Tuning a nanobody against SdhE

The target is FAD assembly factor SdhE from Wigglesworthia glossinidia.

Target sequence: MKIKNKSMVYWSCRRGMLELDIIINNFFKKEFDFLSNKEKIFFVNMLSYDDIYLYKCLIFNYEPKNKKIKKIIKLIKRSSFSFS

Starting nanobody: QVQLVESGGGSVQAGGSLRLSCAASGYIYSNALIAWFRQAPGKGDERVAVILLSTGRANYADSVKGRFTISQDNAKNTVYLQMNSLKPEDTALYYCASFSLDTNGRLTINWGQGTQVTVSS

Here is the predicted structure of the unmutated complex.
Amino acid sequence: MKIKNKSMVYWSCRRGMLELDIIINNFFKKEFDFLSNKEKIFFVNMLSYDDIYLYKCLIFNYEPKNKKIKKIIKLIKRSSFSFS
Amino acid sequence: QVQLVESGGGSVQAGGSLRLSCAASGYIYSNALIAWFRQAPGKGDERVAVILLSTGRANYADSVKGRFTISQDNAKNTVYLQMNSLKPEDTALYYCASFSLDTNGRLTINWGQGTQVTVSS
Repeated sequence: MKIKNKSMVYWSCRRGMLELDIIINNFFKKEFDFLSNKEKIFFVNMLSYDDIYLYKCLIFNYEPKNKKIKKIIKLIKRSSFSFS
Repeated sequence: QVQLVESGGGSVQAGGSLRLSCAASGYIYSNALIAWFRQAPGKGDERVAVILLSTGRANYADSVKGRFTISQDNAKNTVYLQMNSLKPEDTALYYCASFSLDTNGRLTINWGQGTQVTVSS
């Protein structure tokens, strides 16, 4: 899949859950341009999943079954979370 | 480190009200979020409500909209969950967490231990 419109990806990052919206948008702003084309496709595909599923994966540490989603979830978690 | 302590749980009849408190014993950044979650036996965890401390912006699960209200008292370093029109389905362990943002937009999550809410018919 070719990424032809970064603005459309930006709007697709908007989420109904406030904390999820913040996590995904911060990752997009900081990291999206530095992703490989393959990783960009994985990220865009992840955005088609619903908020509750993504929340479980990012916040409750549920393991995604899909390998492409698993990879991008791991990247987001490594970039977006700090240990205190 | 931030430690979060929930209180205000208990037993109430359906239709009743309870107010839960999430008190922090440490510094919480003004740009942090505080969220309430619940876990019933045999069910997965559900995010119930969240508040962004810097603005007061709140967000709710569809299952509680119109019945639950999240609010803050910064002077007491406490976030509240007002629960009205309670239903037996609201029976759960309620717990809070803080989502603290650093200048790089990275999150640290601190979890509370929880307070039990039981709603009987």

Every structure and binding outcome here comes from computation rather than experiment.

Trial 1. The binder's Val50 rests on target Leu18 and Glu19, its Arg57 also meets that leucine, and its Thr103 and Gly105 make little contact. What follows from V50N, R57V, T103Y and G105Q?

Prediction: The variant is expected to be a far weaker binder, with no reliable pose. Disturbing the cover over target Leu18 is one possible cause.

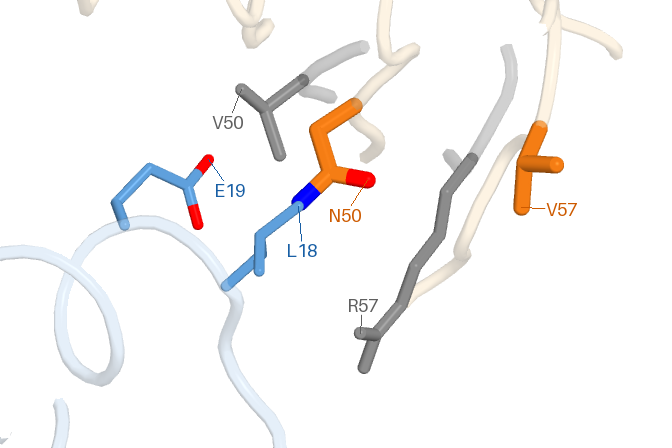
V50N and R57V beside target Leu18 and Glu19, with old side chains gray, new ones orange and target residues blue. Dashes in these pictures mark polar contacts in a single prediction; the text follows the consensus of the predictions, so the two can differ.

Trial 2. Asp102, in the binder's CDR3 loop, only grazes target Ser82. What does D102L do?

Prediction: Predicted affinity is about unchanged, and the starting design remains the parent. Leucine grazes the same serine, suggesting that this peripheral position needs no charge.

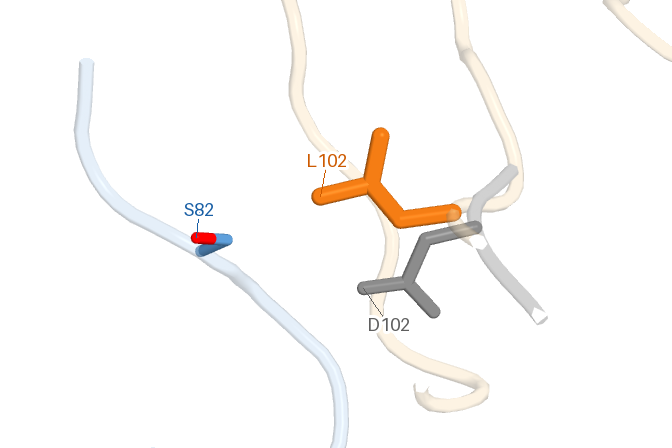
D102L beside target Ser82.

Trial 3. Ala35, in the binder's CDR1, lightly brushes target Glu19. How does A35P fare?

Prediction: The substitution is computed to be favorable and joins the parent. Proline brushes target Glu19 and Tyr55. Binder Phe99 gains contact with that glutamate and binder Arg106 with target Phe81 and Ser82, although binder Ile109 leaves target Ile59. The rigid ring may help by settling the surrounding interface.

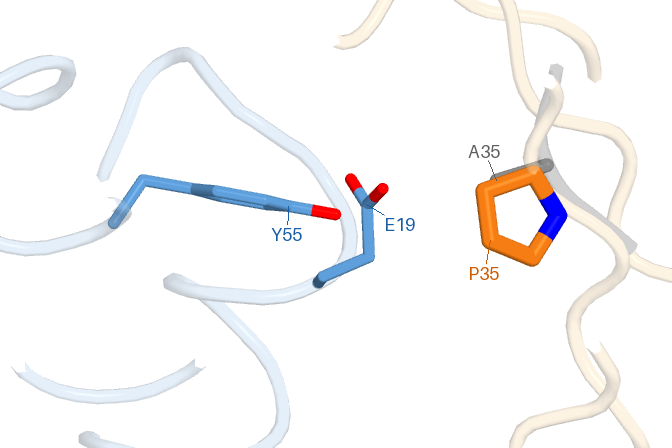
A35P beside target Glu19 and Tyr55.

Trial 4. Binder Leu107, in CDR3, lies against target Ile23 and Phe81, while its backbone hydrogen-bonds to the backbone of target Ser80 and Ser82. What happens with L107P?

Prediction: Predicted affinity falls steeply, and no convincing pose emerges. Proline lacks an amide hydrogen and restricts the chain, so it probably breaks the backbone pairing.

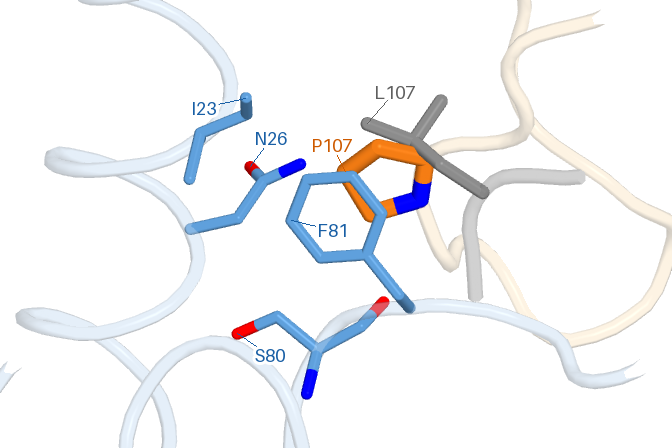
L107P with target Ile23, Asn26, Ser80 and Phe81.

Trial 5. In the parent, Pro35 brushes target Glu19, Arg57 meets target Leu18, Asp102 now hydrogen-bonds to target Ser82, and Leu107 pairs with the target's Ser80 to Ser82 tail. What about P35S, R57N, D102T and L107E?

Prediction: This is a far poorer predicted binder, and its placement is uncertain. A glutamate beside hydrophobic target Ile23 and Phe81 could be costly, though the other substitutions may contribute.

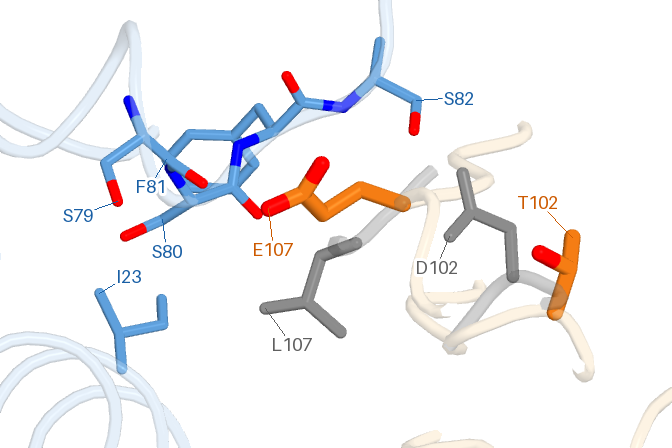
L107E and D102T, overlaid on the parent's pose, with target Ile23 and Ser79 to Ser82.

Trial 6. Binder Leu33, Val50 and Arg57 surround target Leu18, and binder Leu107 contacts target Ile23 and Phe81. How do L33Y, V50F, R57V and L107T combine?

Prediction: They are predicted to impair binding severely, leaving no dependable pose. The aromatic rings may crowd target Leu18, while threonine offers less hydrophobic surface than leucine.

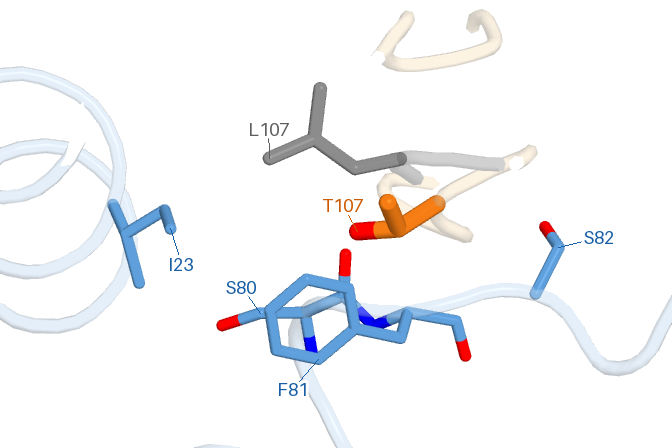
L107T, overlaid on the parent's pose, with target Ile23 and Ser80 to Ser82.

Trial 7. Binder Leu33 touches target Leu18, Glu19 and Ile22, and binder Leu52 skims the first of these. The binder's Asp102 and Leu107 engage the target's tail. What comes of L33V, L52Y, D102K and L107W?

Prediction: A much weaker binder is expected. Tryptophan adds target Ile22 and tyrosine leans on target Leu18, but the new valine loses target Ile22 and lysine drops the hydrogen bond to target Ser82. Binder Val50 also disengages, so the losses may outweigh the new aromatic contacts.

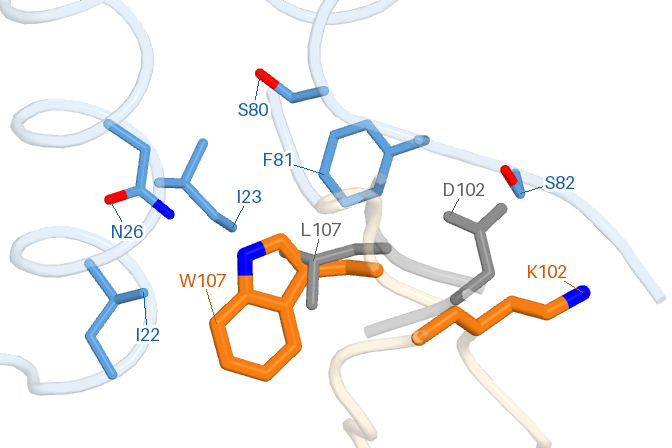
L107W and D102K with target Ile22, Ile23, Phe81 and Ser82.

Trial 8. Binder Thr55 and Ser100 have no lasting contacts, binder Leu107 sits on target Ile23 and Phe81, and binder Thr108 grazes target Ser82 and Ser84. What do T55N, S100D, L107F and T108V do?

Prediction: Predicted affinity rises, and all four enter the parent. Phenylalanine keeps the leucine's contacts and backbone pairing and also reaches target Ile22. The other three make little or no contact, and binder Arg106 loses a hydrogen bond to target Arg78. Fuller hydrophobic packing is a plausible reason, but no substitution is isolated.

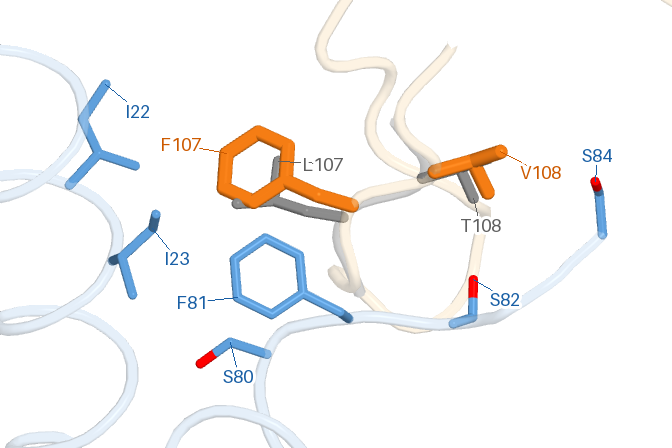
L107F and T108V with target Ile22, Ile23, Phe81, Ser82 and Ser84.

Trial 9. Binder Leu33 spans target Leu18, Glu19 and Ile22. Binder Arg106 runs along the target's tail, hydrogen-bonding to its Ser79 backbone, and binder Phe107 and Ile109 share target Phe81. How do L33M, R106V, F107L and I109Y fare?

Prediction: The set is computed to be very unfavorable. Methionine loses target Leu18, valine loses target Ser79 and Ser80, and leucine loses target Ile22, while tyrosine finds no new partner. Gains elsewhere apparently cannot compensate.

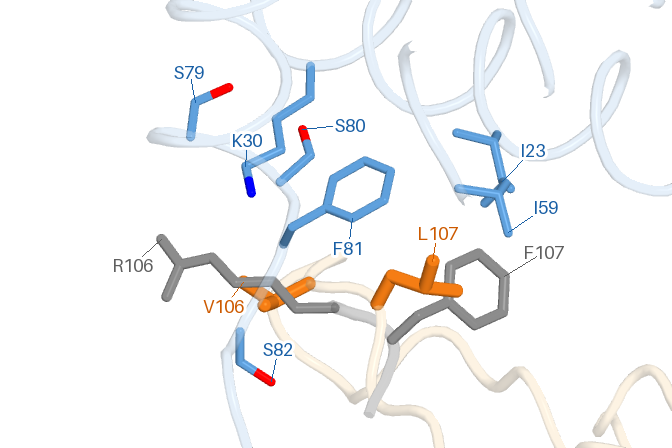
F107L and R106V with target Ile23 and Ser79 to Ser82.

Trial 10. Arg57, in the binder's CDR2, lies against only target Leu18. What is the effect of R57H?

Prediction: Predicted affinity falls sharply, and the binder cannot be placed reliably. A short ring may be unable to cover the leucine as arginine's long, flexible chain does.

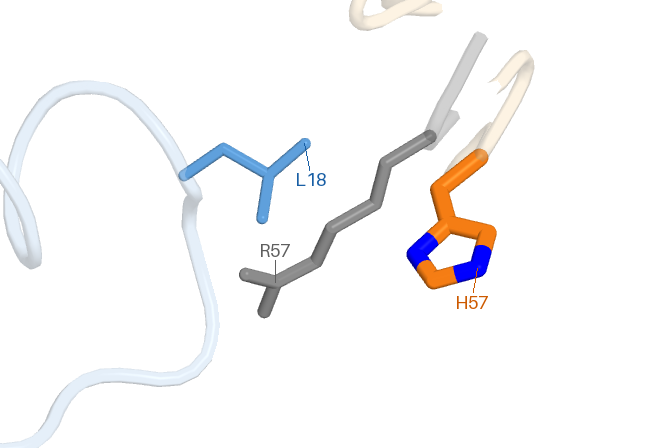
R57H beside target Leu18.

Trial 11. Like binder Arg57, binder Asn59 contacts target Leu18, and it also hydrogen-bonds to the backbone of target Gly16 and Leu18. What results from R57K and N59I?

Prediction: The pair makes a far poorer predicted binder. Lysine holds no steady contact, isoleucine merely skims target Leu18, and binder Val50 disengages. Isoleucine's side chain cannot hydrogen-bond, which probably contributes, and keeping the charge at position 57 is not enough here.

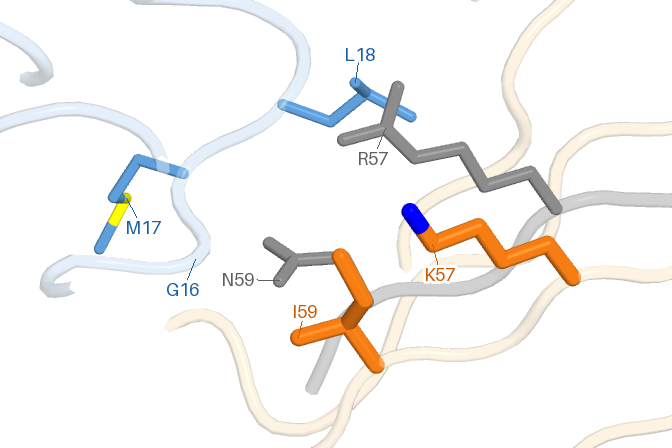
N59I and R57K with target Gly16, Met17 and Leu18.

Trial 12. The parent's Arg57 still rests on target Leu18. What if R57D reverses its charge?

Prediction: This is predicted to impair binding greatly. Aspartate hardly reaches the leucine, and binder Arg106 loses its packing against target Ser79. Since histidine also fares badly, lost reach is a likelier shared cause than negative charge.

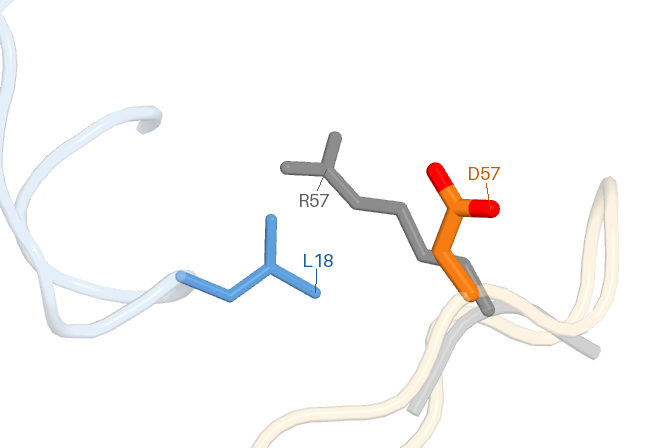
R57D beside target Leu18.

Trial 13. Binder Leu33 touches target Leu18, Glu19 and Ile22, and binder Arg106 follows the target's tail, hydrogen-bonding to its Ser79. What do L33Y and R106F bring?

Prediction: The variant is expected to be a far weaker binder. Tyrosine loses target Glu19. Phenylalanine still lines the tail but lacks the hydrogen bond, and binder Asp102 loses its bond to target Ser82. Packing alone may not replace arginine, though the tyrosine could equally be responsible.

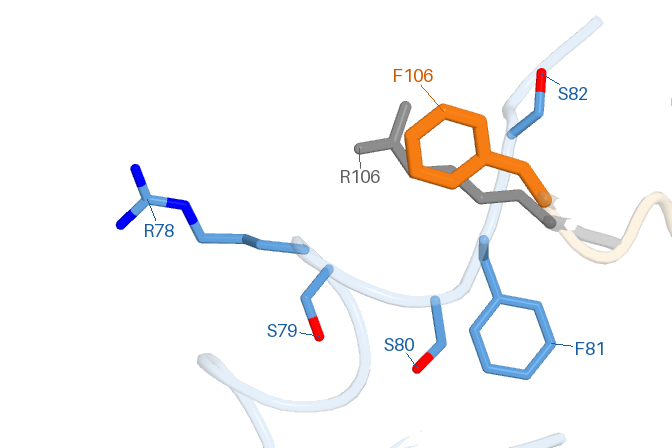
R106F with target Arg78 to Ser82.

Trial 14. Binder Pro35 brushes target Glu19 and Tyr55, and binder Ala58 has no steady partner. Binder Phe99 contacts target Glu19 and Ile59, and binder Ile109 target Phe81. What about P35A, A58T, F99L and I109L?

Prediction: Predicted affinity falls a long way. Binder Leu99 trades target Ile59 for Ile22 and Ile23, binder Leu109 moves from target Phe81 to Ile59, and binder Asn59 loses its bond to target Gly16. Undoing the helpful proline probably adds to any cost of this reshuffle.

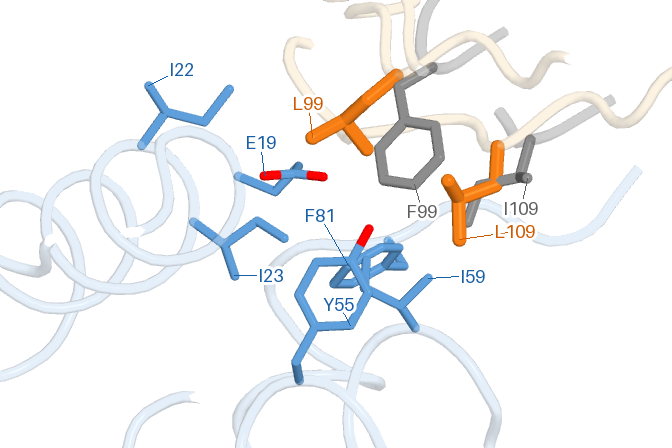
F99L and I109L with target Glu19, Ile22, Ile23, Ile59 and Phe81.

Trial 15. Binder Asp102 hydrogen-bonds to target Ser82, and binder Asn104 grazes target Lys30. How do D102L and N104S fare together?

Prediction: They are predicted to improve binding, and both join the parent. Leucine only skims target Ser82, and serine still grazes target Lys30, so the contacts do not explain the gain. D102L alone is neutral in the starting design, so the benefit may come from N104S or depend on the changed surroundings.

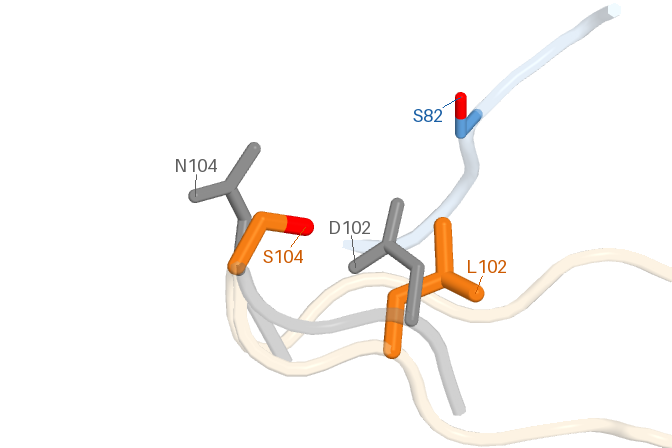
D102L and N104S with target Ser82.

Trial 16. Binder Asn59 bonds to target Gly16 and Leu18, and binder Phe99 meets target Glu19 and Ile59. Binder Ser104 grazes target Lys30, and binder Phe107 covers target Ile22, Ile23 and Phe81. What follows from N59K, F99M, S104E and F107M?

Prediction: The result is a poorer predicted binder. Lysine gives up the asparagine's hydrogen bonds and binder Met107 misses target Ile22, and either loss could explain the decline. Binder Met99 keeps the old partners, while the new glutamate stays peripheral.

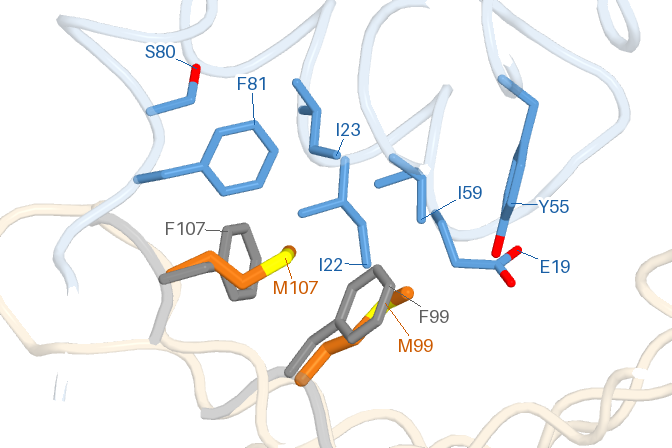
F107M and F99M with target Glu19, Ile22, Ile23, Ile59 and Phe81.

Trial 17. Binder Val50 nestles against target Leu18 and Glu19, and binder Leu102 skims target Ser82. What happens with V50H and L102P?

Prediction: The pair is computed to be strongly unfavorable, with no trustworthy pose. Histidine may be too large and polar for the valine's niche, or proline may distort CDR3.

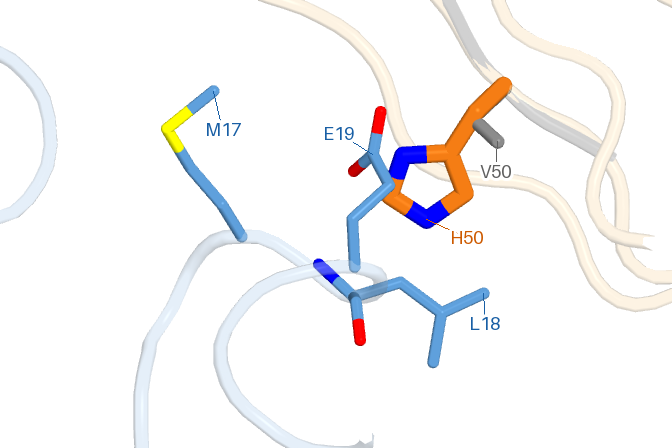
V50H, overlaid on the parent's pose, with target Met17, Leu18 and Glu19.

Trial 18. Binder Leu52 and Ser104 graze target Leu18 and Lys30, respectively. Binder Phe99 contacts target Glu19 and Ile59, and binder Phe107 target Ile22, Ile23 and Phe81. What do L52V, F99M, S104K and F107W do?

Prediction: A weaker binder is expected. Valine settles on target Leu18 and tryptophan retains the phenylalanine's partners, but methionine loses target Ile59, lysine finds no steady partner, and binder Leu33 leaves target Leu18. The larger ring may shift neighboring contacts, though its effect is not isolated.

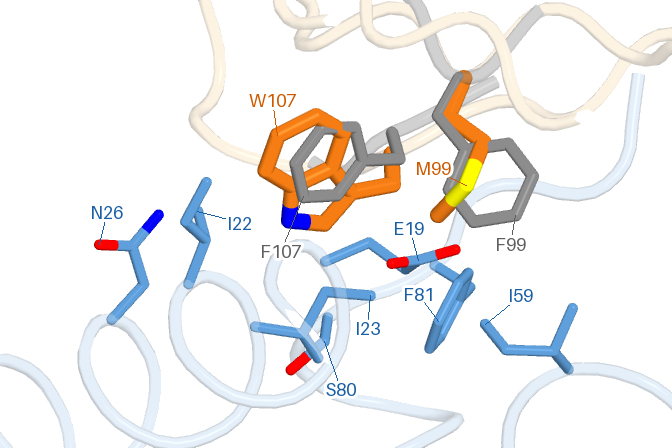
F107W and F99M with target Glu19, Ile22, Ile23, Ile59 and Phe81.

Trial 19. Binder Pro35 lightly touches target Glu19 and Tyr55, and binder Leu102 skims target Ser82. What comes of P35S and L102E?

Prediction: Predicted affinity falls sharply, even though serine hydrogen-bonds to target Glu19 and glutamate to target Ser82. The contacts alone do not explain this. Proline's rigidity may be missed, and new hydrogen bonds do not always repay the cost of stripping water from polar groups.

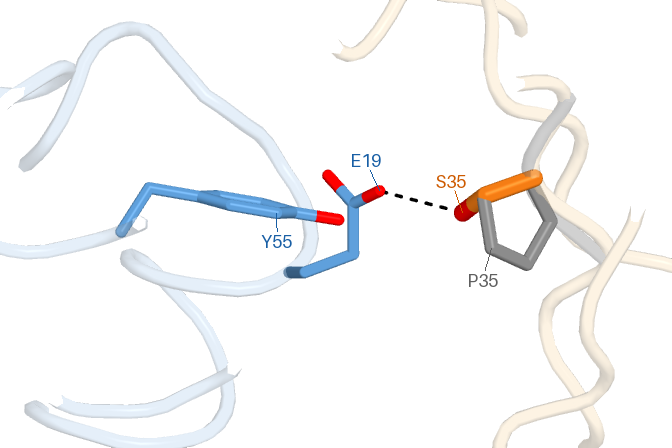
P35S beside target Glu19 and Tyr55.

The best design is the parent from trial 15, a far better predicted binder than the start, with a confidently modelled interface. It carries A35P, T55N, S100D, D102L, N104S, L107F and T108V.

Final sequence: QVQLVESGGGSVQAGGSLRLSCAASGYIYSNALIPWFRQAPGKGDERVAVILLSNGRANYADSVKGRFTISQDNAKNTVYLQMNSLKPEDTALYYCASFDLLTSGRFVINWGQGTQVTVSS

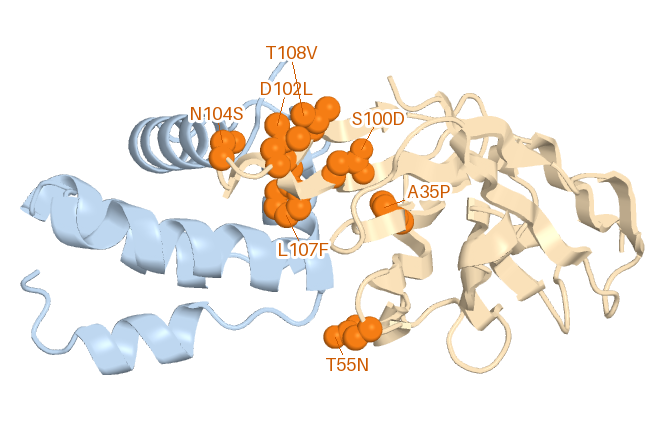
The final complex, with the target pale blue, the binder pale orange and side chains that differ from the start as orange spheres.

Around target Leu18 and Glu19, the predictions favor compact hydrophobic side chains at binder positions 33 and 50, the long Arg57, and Asn59 for hydrogen bonds to the target's backbone. Binder Pro35 helps despite little direct contact. In the binder's framework, Arg47 forms a salt bridge with target Glu19, and Phe37 lies on target Tyr55 and Phe60, though neither is varied.

Along the target's tail, the predictions favor binder Arg106 and a backbone at position 107 that can pair with target Ser80 and Ser82. The best designs place phenylalanine there, spanning target Ile22, Ile23 and Phe81, with binder Phe99 and Ile109 completing the hydrophobic cover.

The clearest things to avoid in the binder are proline at 107 and histidine or aspartate at 57. Combined substitutions also argue, less directly, against polar residues at 107, bulky or polar ones at 50, and replacing Leu33, Pro35, Asn59, Phe99 or Arg106.